The binder covers a stretch of β-strands on its target, along with the neighboring loops and the edge of a helix. This surface mixes acidic side chains with exposed valine, leucine and aromatic residues. The target is [ribosomal protein bS18]-alanine N-acetyltransferase from Ruminococcus, and the binder is a 124-residue nanobody, numbered sequentially rather than by an antibody scheme.

Target sequence: MRQRADILIAGQEDIPEIVKIEEKYIPDGWSEKGFSDWLKNKNTVIFKAVEDGEIIGFVNGSWVLDEAELLNIAVVEKSRRKGVAAMLLEALEKFLREENAGKIFLEVREQNHVAISFYEKNGFEKNGLRKNYYSNPRDNGVLMMKKIKTGE

Starting binder: QVKLEESGGGLVQAGGSLRLSCAASERTFNVLAMAWFRQAPGAEREFVAVILWRSGKTYYADSVKGRFTISRDNAKVTVYLQMNNLKREDTAVYFCAVRAIDRGPGGASLLDYWGQGTQVTVSS

Co-folded model of the target and the binder:
Amino acid sequence: MRQRADILIAGQEDIPEIVKIEEKYIPDGWSEKGFSDWLKNKNTVIFKAVEDGEIIGFVNGSWVLDEAELLNIAVVEKSRRKGVAAMLLEALEKFLREENAGKIFLEVREQNHVAISFYEKNGFEKNGLRKNYYSNPRDNGVLMMKKIKTGE
Amino acid sequence: QVKLEESGGGLVQAGGSLRLSCAASERTFNVLAMAWFRQAPGAEREFVAVILWRSGKTYYADSVKGRFTISRDNAKVTVYLQMNNLKREDTAVYFCAVRAIDRGPGGASLLDYWGQGTQVTVSS
């Protein structure tokens, strides 16, 4: 059996590594202070993917009552196509279901066809469009939503 | 940043009504929820009502259910609190709050903002 990534809740001590991943794959990403401040907000969570003691991906989300938001998701290039992003998303969904969220929303650049395809493959559906929502470059924002069952 | 402007407070007799409003500045933010909290002198700030922005779902503290109604105007990014059958116990400073997400070039950020508050005083 080959070793695969472990999906764990991230804490403040993980933020420097997460920022390094974010800087490589998300232009103009959050600073270390930004992620640290975000973890102090209520109803927030970060999951990390760990392989051989190294963080290789993350996802973060938030919720208000029964509605949740997926904020960012990234996996290092060498670990892509191993299903790590889907594992991160599944962990976030399970956690949010336990927190009684019924829906997960996200927004993504319309031109990010790879991300949209990934979300659709994982059960998200397009749910709206915000014209000229993104800048530098200008792009529309595609709203996507997935219904998840609450734990009752 | 986001600026919240509350209005509608004042002095009212018990059994009366007031309508509070709170407008958020228009920006590229994605508002997730707007809420009302209140704080009586010497007490902790307490939840009153919330409206989820995408669905319009509302939730109320038990102490105000059936008397208070939260509503919204999406286009104006404005939340309202209709307060009926007011009691002396409703005397407090009422605060508007917003939770929003800013999806800029650096990814998403959560924004939590509070208004300055508006005084509601219920007299017998």
């Amino acid at each position: 059996m080959r070793q695969r990534a472990d999906i764990l809740i991230a804490g403040q001590e993980d933020i420097p590594e997460i920022v390094k991943i974010e800087e490589k794959y998300i232009p103009d990403g959050w600073s270390e202070k930004g992620f640290s401040d975000w973890l102090k907000n209520k109803n927030t969570v970060i999951f990390k993917a760990v392989e051989d003691g190294e963080i290789i991906g993350f996802v973060n989300g938030s919720w208000v009552l029964d509605e949740a938001e997926l904020l960012n998701i990234a996996v290092v290039e060498k670990s892509r196509r191993k299903g790590v992003a889907a594992m991160l998303l599944e962990a976030l969904e399970k956690f949010l279901r336990e927190e009684n969220a019924g829906k997960i929303f996200l927004e993504v650049r319309e031109q990010n066809h790879v991300a949209i395809s990934f979300y659709e493959k994982n059960g998200f559906e397009k749910n709206g469009l915000r014209k000229n929502y993104y800048s530098n470059p200008r792009d529309n924002g595609v709203l996507m939503m997935k219904k998840i069952k609450t734990g009752e | 940043q986001v600026k919240l402007e509350e209005s509608g407070g004042g002095l009212v007799q018990a059994g009366g009504s007031l309508r509070l409003s709170c407008a958020a500045s228009e920006r590229t933010f994605n508002v997730l929820a707007m809420a009302w909290f209140r704080q009586a002198p010497g007490a902790e700030r307490e939840f009153v009502a919330v409206i989820l922005w995408r669905s319009g779902k509302t939730y109320y503290a038990d102490s105000v259910k059936g008397r208070f109604t939260i509503s919204r105007d999406n286009a104006k990014v404005t939340v309202y609190l209709q307060m009926n059958n007011l009691k002396r116990e409703d005397t407090a400073v009422y605060f508007c709050a917003v939770r929003a997400i800013d999806r800029g070039p650096g990814g998403a950020s959560l924004l939590d903002y509070w208004g300055q508050g508006t005084q509601v005083t219920v007299s017998s």

All structures here are computer models, and every effect on binding is predicted from them rather than measured. Each mutant is made from the best design so far and compared with it.

## Mutant 1: position 100

The mutation p.Ala100Val enlarges a CDR3 residue that has no stable contact with the target. Predicted binding is diminished. Valine makes no lasting contact either, and the adjacent binder Arg99 loses its hydrogen bond to the backbone of target Lys42. The branched side chain may disturb the loop.

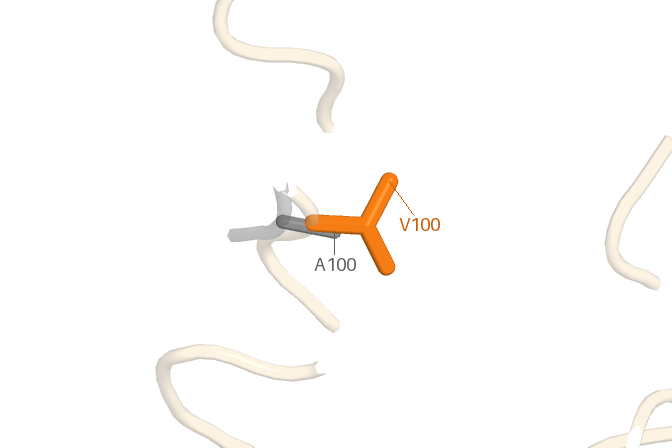
The p.Ala100Val site, with the old side chain gray and the new one orange; target residues, blue in these close-ups, are too distant to appear here. These views use one predicted model apiece and draw its polar contacts as dashes; the description keeps to bonds found in a majority of the models.

## Mutant 2: positions 102, 104 and 110

In p.Asp102Lys/p.Gly104Arg/p.Leu110Gln, only the leucine starts with steady contacts, against target Trp38 and Ser62. The predicted effect on binding is favorable, and all three CDR3 mutations are carried forward.

Binder Arg104 forms a salt bridge with target Glu22 and a hydrogen bond to Asn72. Binder Gln110 lies against target Trp38 and Leu71 and hydrogen-bonds to Ser62, while the new lysine finds no steady partner. Added positive charge plausibly suits this acidic surface, but this mutant alone cannot apportion the credit.

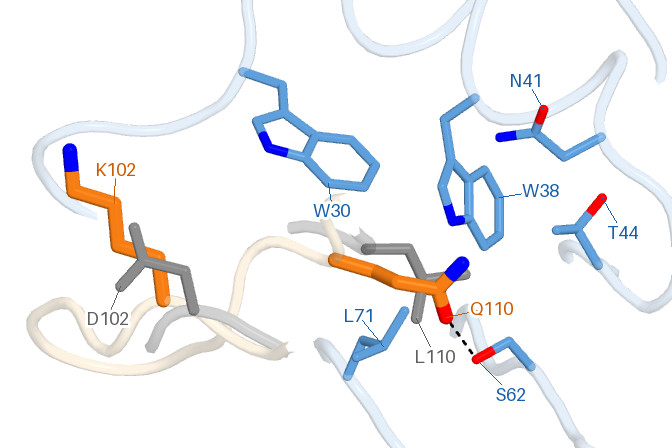
The mutations p.Asp102Lys/p.Leu110Gln, with target Trp38, Ser62 and Leu71.

## Mutant 3: position 104

The binder is altered by p.Gly104Arg's reversal, p.Arg104Gly, removing the side chain that reaches target Glu22 and Asn72. Its modelled grip loosens. Glycine only grazes target Tyr134, which suggests that the arginine's polar contacts help in their own right.

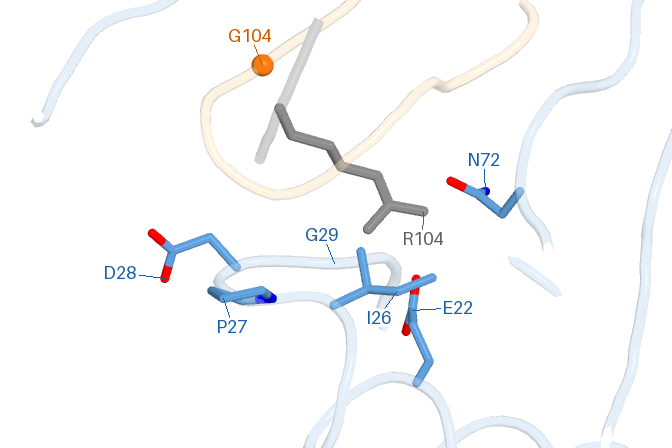
The p.Arg104Gly site, with target Glu22, Pro27 and Asn72.

## Mutant 4: position 99

Mutant p.Arg99Leu replaces an arginine that hydrogen-bonds to the backbone of target Trp63 and rests on Val64. Computed binding is diminished. Leucine still meets target Val64, but its side chain cannot donate a hydrogen bond. The binder shifts and, despite some new contacts, its Arg104 loses target Glu22 and Asn72. Binder Arg99 may therefore help position CDR3.

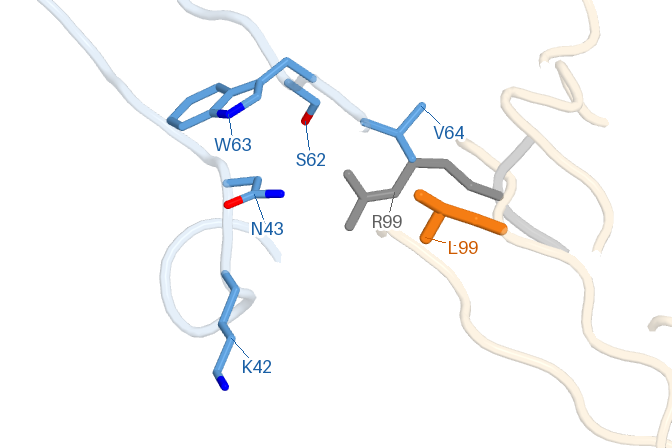
The p.Arg99Leu site, with target Lys42, Trp63 and Val64.

## Mutant 5: positions 32 and 99

The pair p.Leu32Thr/p.Arg99Leu repeats that mutation and also replaces a CDR1 leucine lying against target Glu69. The predicted effect is strongly unfavorable. Threonine scarcely reaches that glutamate, binder Arg104 again loses both partners, and binder Gln110 leaves target Trp38. Threonine seems to add to the harm of p.Arg99Leu, though the contacts do not establish why.

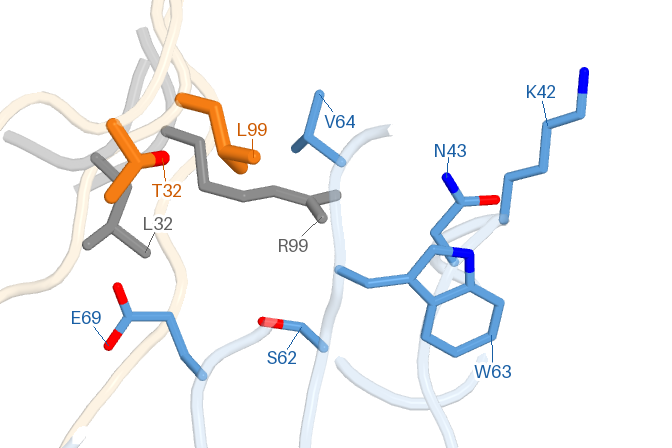
The mutations p.Leu32Thr/p.Arg99Leu, with target Trp63, Val64 and Glu69.

## Mutant 6: position 52

CDR2 is altered by p.Leu52Gln, where leucine sits against target Val64 and Glu67. The binder's predicted grip is loosened. Glutamine keeps touching target Glu67 and hydrogen-bonds to Asp66 and the Val64 backbone. Binder Arg54, however, trades its salt bridge with target Glu107 for one with Glu67, and binder Asn30 and Ser55 lose hydrogen bonds. The new polar contacts apparently fail to repay the disruption of existing ones.

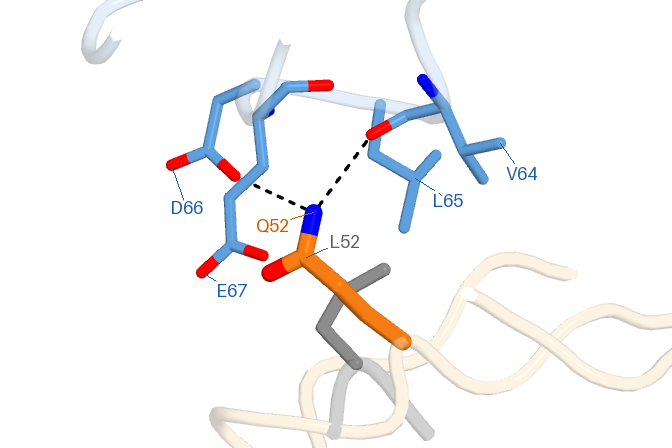
The p.Leu52Gln site, with target Val64, Asp66 and Glu67.

## Mutant 7: positions 50 and 52

Mutant p.Val50Leu/p.Leu52Phe enlarges that same leucine and a valine that just brushes target Leu65. Predicted binding is greatly diminished. Binder Phe52 covers target Val64, Leu65 and Glu67, but the new leucine makes only glancing contact. Binder Ala33 loses target Val64, and binder Arg104 loses target Asn72. Crowding is a possible cause, although neither mutation is tested alone.

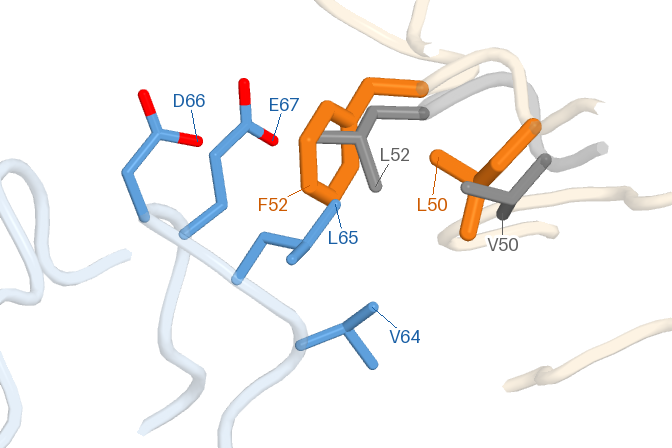
The mutations p.Val50Leu/p.Leu52Phe, with target Val64, Leu65 and Glu67.

## Mutant 8: position 110

The reversion p.Gln110Leu removes the glutamine that touches target Trp38 and Leu71 and hydrogen-bonds to Ser62. Its computed effect is unfavorable. Leucine keeps target Trp38 and bonds through its backbone to Asn41, but the Ser62 bond disappears, as does the one from binder Arg104 to target Asn72. Glutamine probably suits this partly polar patch because it can both pack and hydrogen-bond.

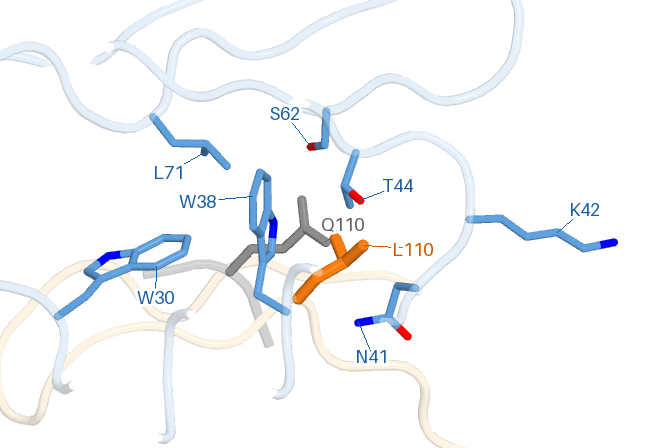
The p.Gln110Leu site, with target Trp38, Asn41, Ser62 and Leu71.

## Mutant 9: positions 59 and 103

The binder is altered by p.Tyr59Trp/p.Arg103Lys. The tyrosine rests on target Leu65, and the arginine lies against target Tyr133 and bonds to its backbone. The modelled grip weakens. Tryptophan retains target Leu65, while lysine touches target Glu107, Tyr133 and Tyr134 without the hydrogen bond. Binder Arg99 and Arg104 also lose contacts. Either lysine's shorter reach or tryptophan's bulk could be responsible.

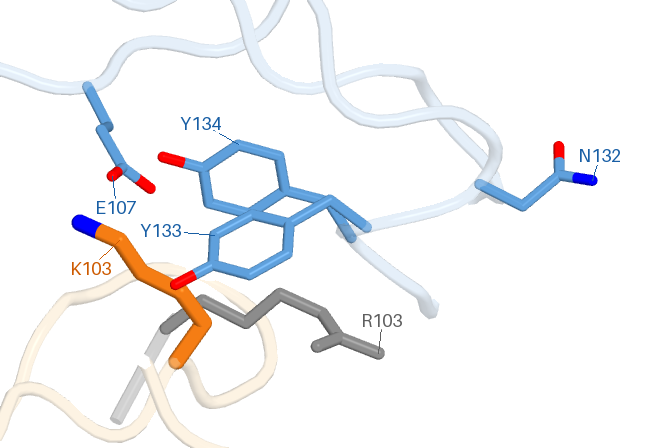
The p.Arg103Lys site, with target Glu107, Tyr133 and Tyr134.

## Mutant 10: position 108

Mutant p.Ala108Gly trims an alanine that touches target Leu71 and uses its backbone to hydrogen-bond with Leu71 and Asn72. Predicted binding is enhanced, making this the best design so far.

Glycine gives up those bonds and only skims target Trp30, Gly34 and Trp38. Binder Tyr59 gains a hydrogen bond to target Asp66, and binder Ile101 moves from target Glu69 to Trp30. The local contacts do not explain the gain, but glycine's flexibility may let CDR3 settle more comfortably.

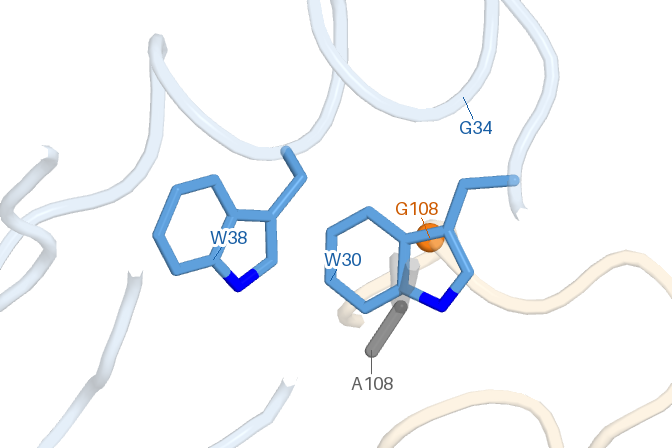
The p.Ala108Gly site, with target Trp30, Gly34 and Trp38 and the old binder laid onto the new pose.

## Mutant 11: positions 30 and 32

In CDR1, p.Asn30Ser/p.Leu32Gly shrinks an asparagine that hydrogen-bonds to target Glu107 and Tyr133 and the leucine beside target Glu69. The predicted effect is favorable, and both mutations are kept.

Neither new residue makes much contact. Binder Arg103, however, gains a salt bridge to target Glu69 and escapes the like charge of target Arg130, while binder Arg99 bonds to the backbone of target Asn43. Smaller CDR1 side chains may together leave CDR3 more room on the acidic strand.

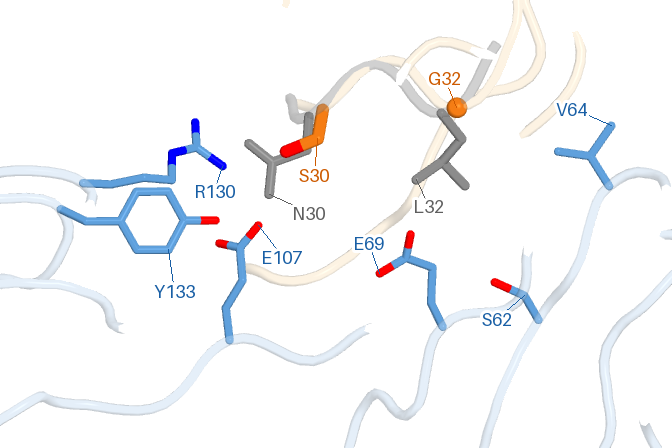
The mutations p.Asn30Ser/p.Leu32Gly, with target Val64, Glu69, Glu107, Arg130 and Tyr133.

## Mutant 12: position 100

The updated binder is altered by p.Ala100Val, at an alanine that still lacks a steady target contact. Its predicted grip loosens sharply, and no reliable bound arrangement emerges. Valine has now fared poorly in two backgrounds, suggesting that the loop's own shape calls for a small residue here.

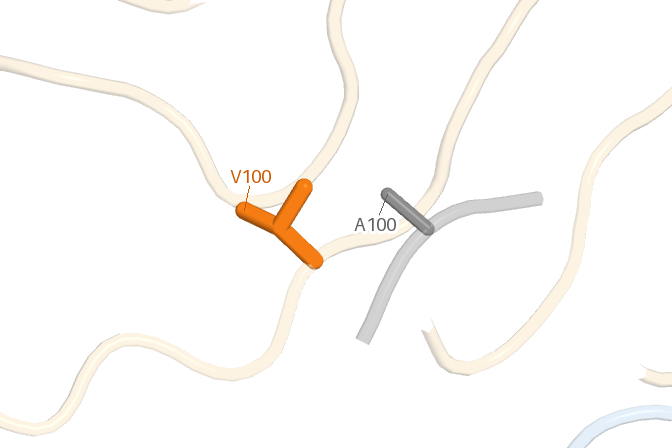
The p.Ala100Val site, with no target residue near enough to draw.

## Mutant 13: positions 52 and 103

Mutant p.Leu52Asn/p.Arg103Glu replaces the leucine covering target Val64, Leu65 and Glu67 and the arginine now salt-bridged to target Glu69 and Glu107. Expected binding is greatly diminished. The binder cannot be placed with confidence, so its new contacts are unknown. A glutamate facing two glutamates would probably be repelled, and lost hydrophobic packing may also contribute.

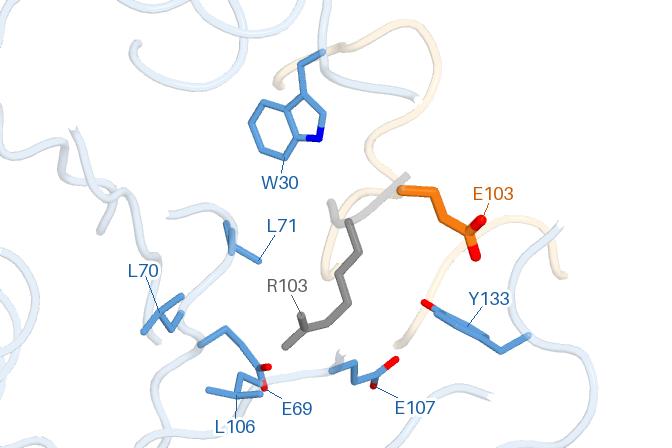
The p.Arg103Glu site laid onto the earlier design's pose, with target Glu69, Leu71 and Glu107.

## Mutant 14: position 59

The mutation p.Tyr59Phe removes the hydroxyl from a tyrosine that rests on target Leu65 and hydrogen-bonds to Asp66. The computed effect is strongly unfavorable, and there is no dependable model of the complex. Since only the hydroxyl differs, the loss of its bond to the aspartate is the likeliest explanation.

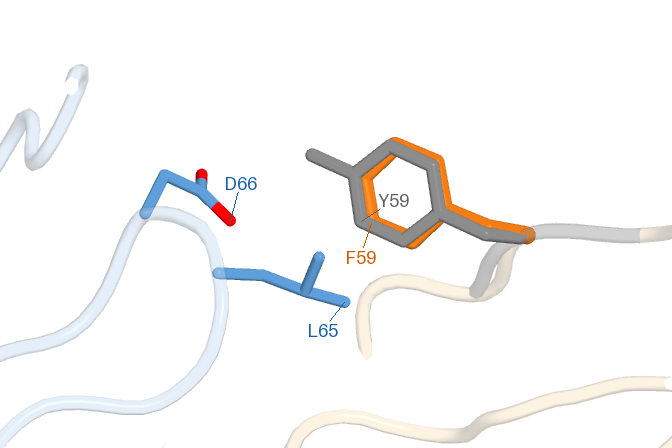
The p.Tyr59Phe site laid onto the earlier design's pose, with target Leu65 and Asp66.

## Mutant 15: positions 59, 104 and 105

The binder is altered by p.Tyr59Asn/p.Arg104Trp/p.Pro105Ala. The tyrosine holds target Leu65 and Asp66, the arginine now only brushes target Trp30 and Tyr134, and the proline lies along target Asp28, Gly29 and Trp30. The predicted grip is much looser.

The binder shifts position. Asparagine keeps target Leu65 but misses Asp66, tryptophan meets target Pro27, and alanine leaves the proline's patch. The lost hydrogen bond and the loss of proline's rigidity may both matter, but the three mutations cannot be separated.

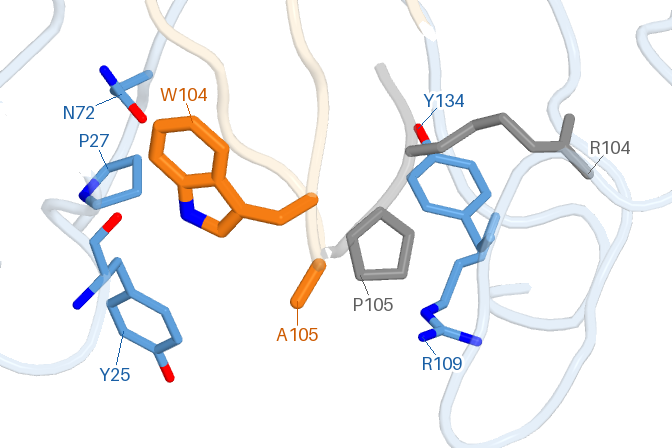
The mutations p.Arg104Trp/p.Pro105Ala, with target Pro27, Arg109 and Tyr134 and the old binder laid onto the new pose.

## Mutant 16: position 50

Mutant p.Val50Ile lengthens the valine that hardly reaches target Leu65. Predicted binding is enhanced, and the mutation is retained. Isoleucine sits against that leucine, and binder Arg104 regains its hydrogen bond to target Asn72. The extra carbon probably fills a small hydrophobic gap while preserving valine's β-branched shape.

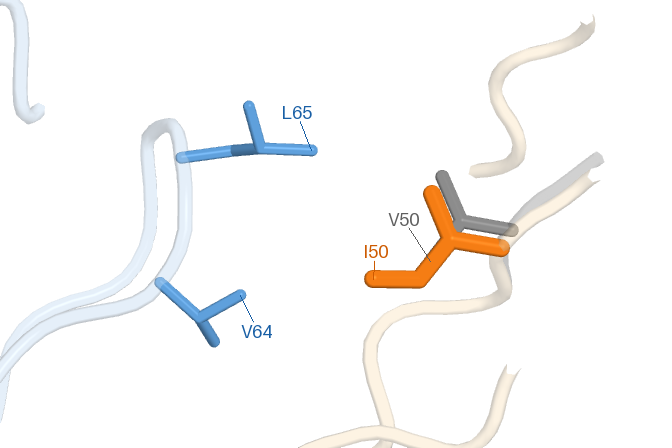
The p.Val50Ile site, with target Val64 and Leu65.

## Mutant 17: positions 109 and 111

The pair p.Ser109Lys/p.Leu111Lys replaces two residues that touch target Trp38 and bond through their backbones to Asn41. The serine also contacts target Asp37 and hydrogen-bonds to the Gly34 backbone. The predicted effect is strongly unfavorable.

The binder moves, leaving its Lys109 on target Trp30 and its Lys111 without a steady partner. Long, charged side chains seem ill suited to this snug contact with the helix, even on an acidic target, though either lysine could be the main cause.

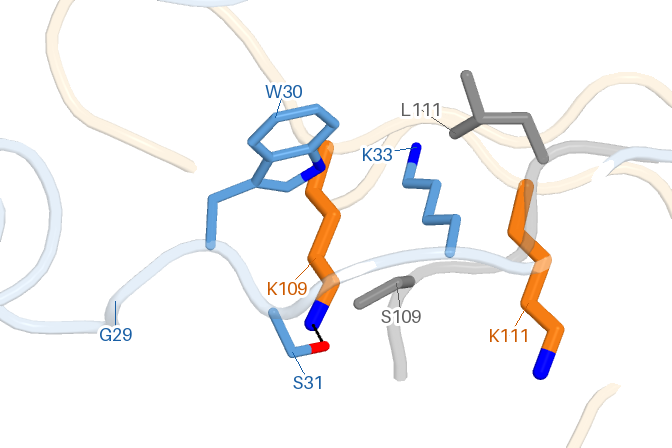
The mutations p.Ser109Lys/p.Leu111Lys, with target Gly29, Trp30, Ser31 and Lys33 and the old binder laid onto the new pose.

## What the predictions favor

The best design overall is mutant 16, which carries p.Asn30Ser/p.Leu32Gly/p.Val50Ile/p.Asp102Lys/p.Gly104Arg/p.Ala108Gly/p.Leu110Gln. It is predicted to bind far better than the starting design, and its interface is modelled with confidence.

Final binder: QVKLEESGGGLVQAGGSLRLSCAASERTFSVGAMAWFRQAPGAEREFVAIILWRSGKTYYADSVKGRFTISRDNAKVTVYLQMNNLKREDTAVYFCAVRAIKRRPGGGSQLDYWGQGTQVTVSS

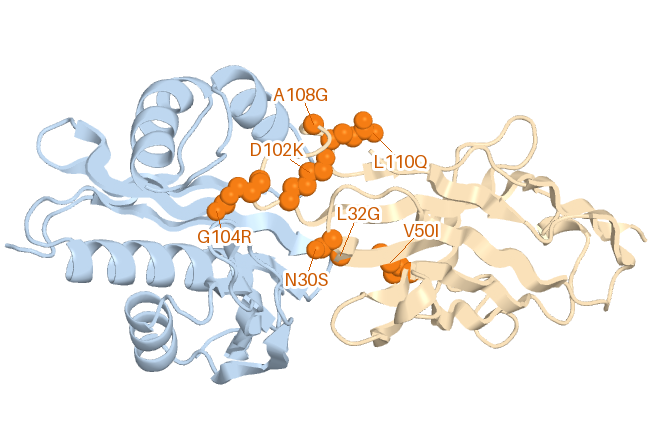
The whole final complex, with the target pale blue, the binder pale orange and the side chains that differ from the start as orange spheres.

The predictions favor a binder that meets target Glu69 and Glu107 with positive charge, supplied here by its Arg54 and Arg103. They also favor arginine at binder positions 99 and 104, where it hydrogen-bonds to the target backbone and, from 104, to target Asn72. Around target Val64 and Leu65, they favor the moderate hydrophobic bulk of binder Ile50 and Leu52, with binder Tyr59 offering a hydroxyl to target Asp66.

Binder Pro105, Ser109 and Leu111 cover target Trp30 and Trp38. Small residues are favored at binder positions 100 and 108 and, as a pair, at 30 and 32. Glutamine is preferred to leucine at binder position 110, although it is not among the final contacts, and binder Lys102 is never tested alone.

The changes to avoid in the binder are valine at 100, glutamine at 52, and the loss of Arg99, Arg104 or the Tyr59 hydroxyl. On the weaker evidence of combined mutations, the predictions also disfavor an aromatic ring at 52, an acid at 103 and lysines facing the target's helix.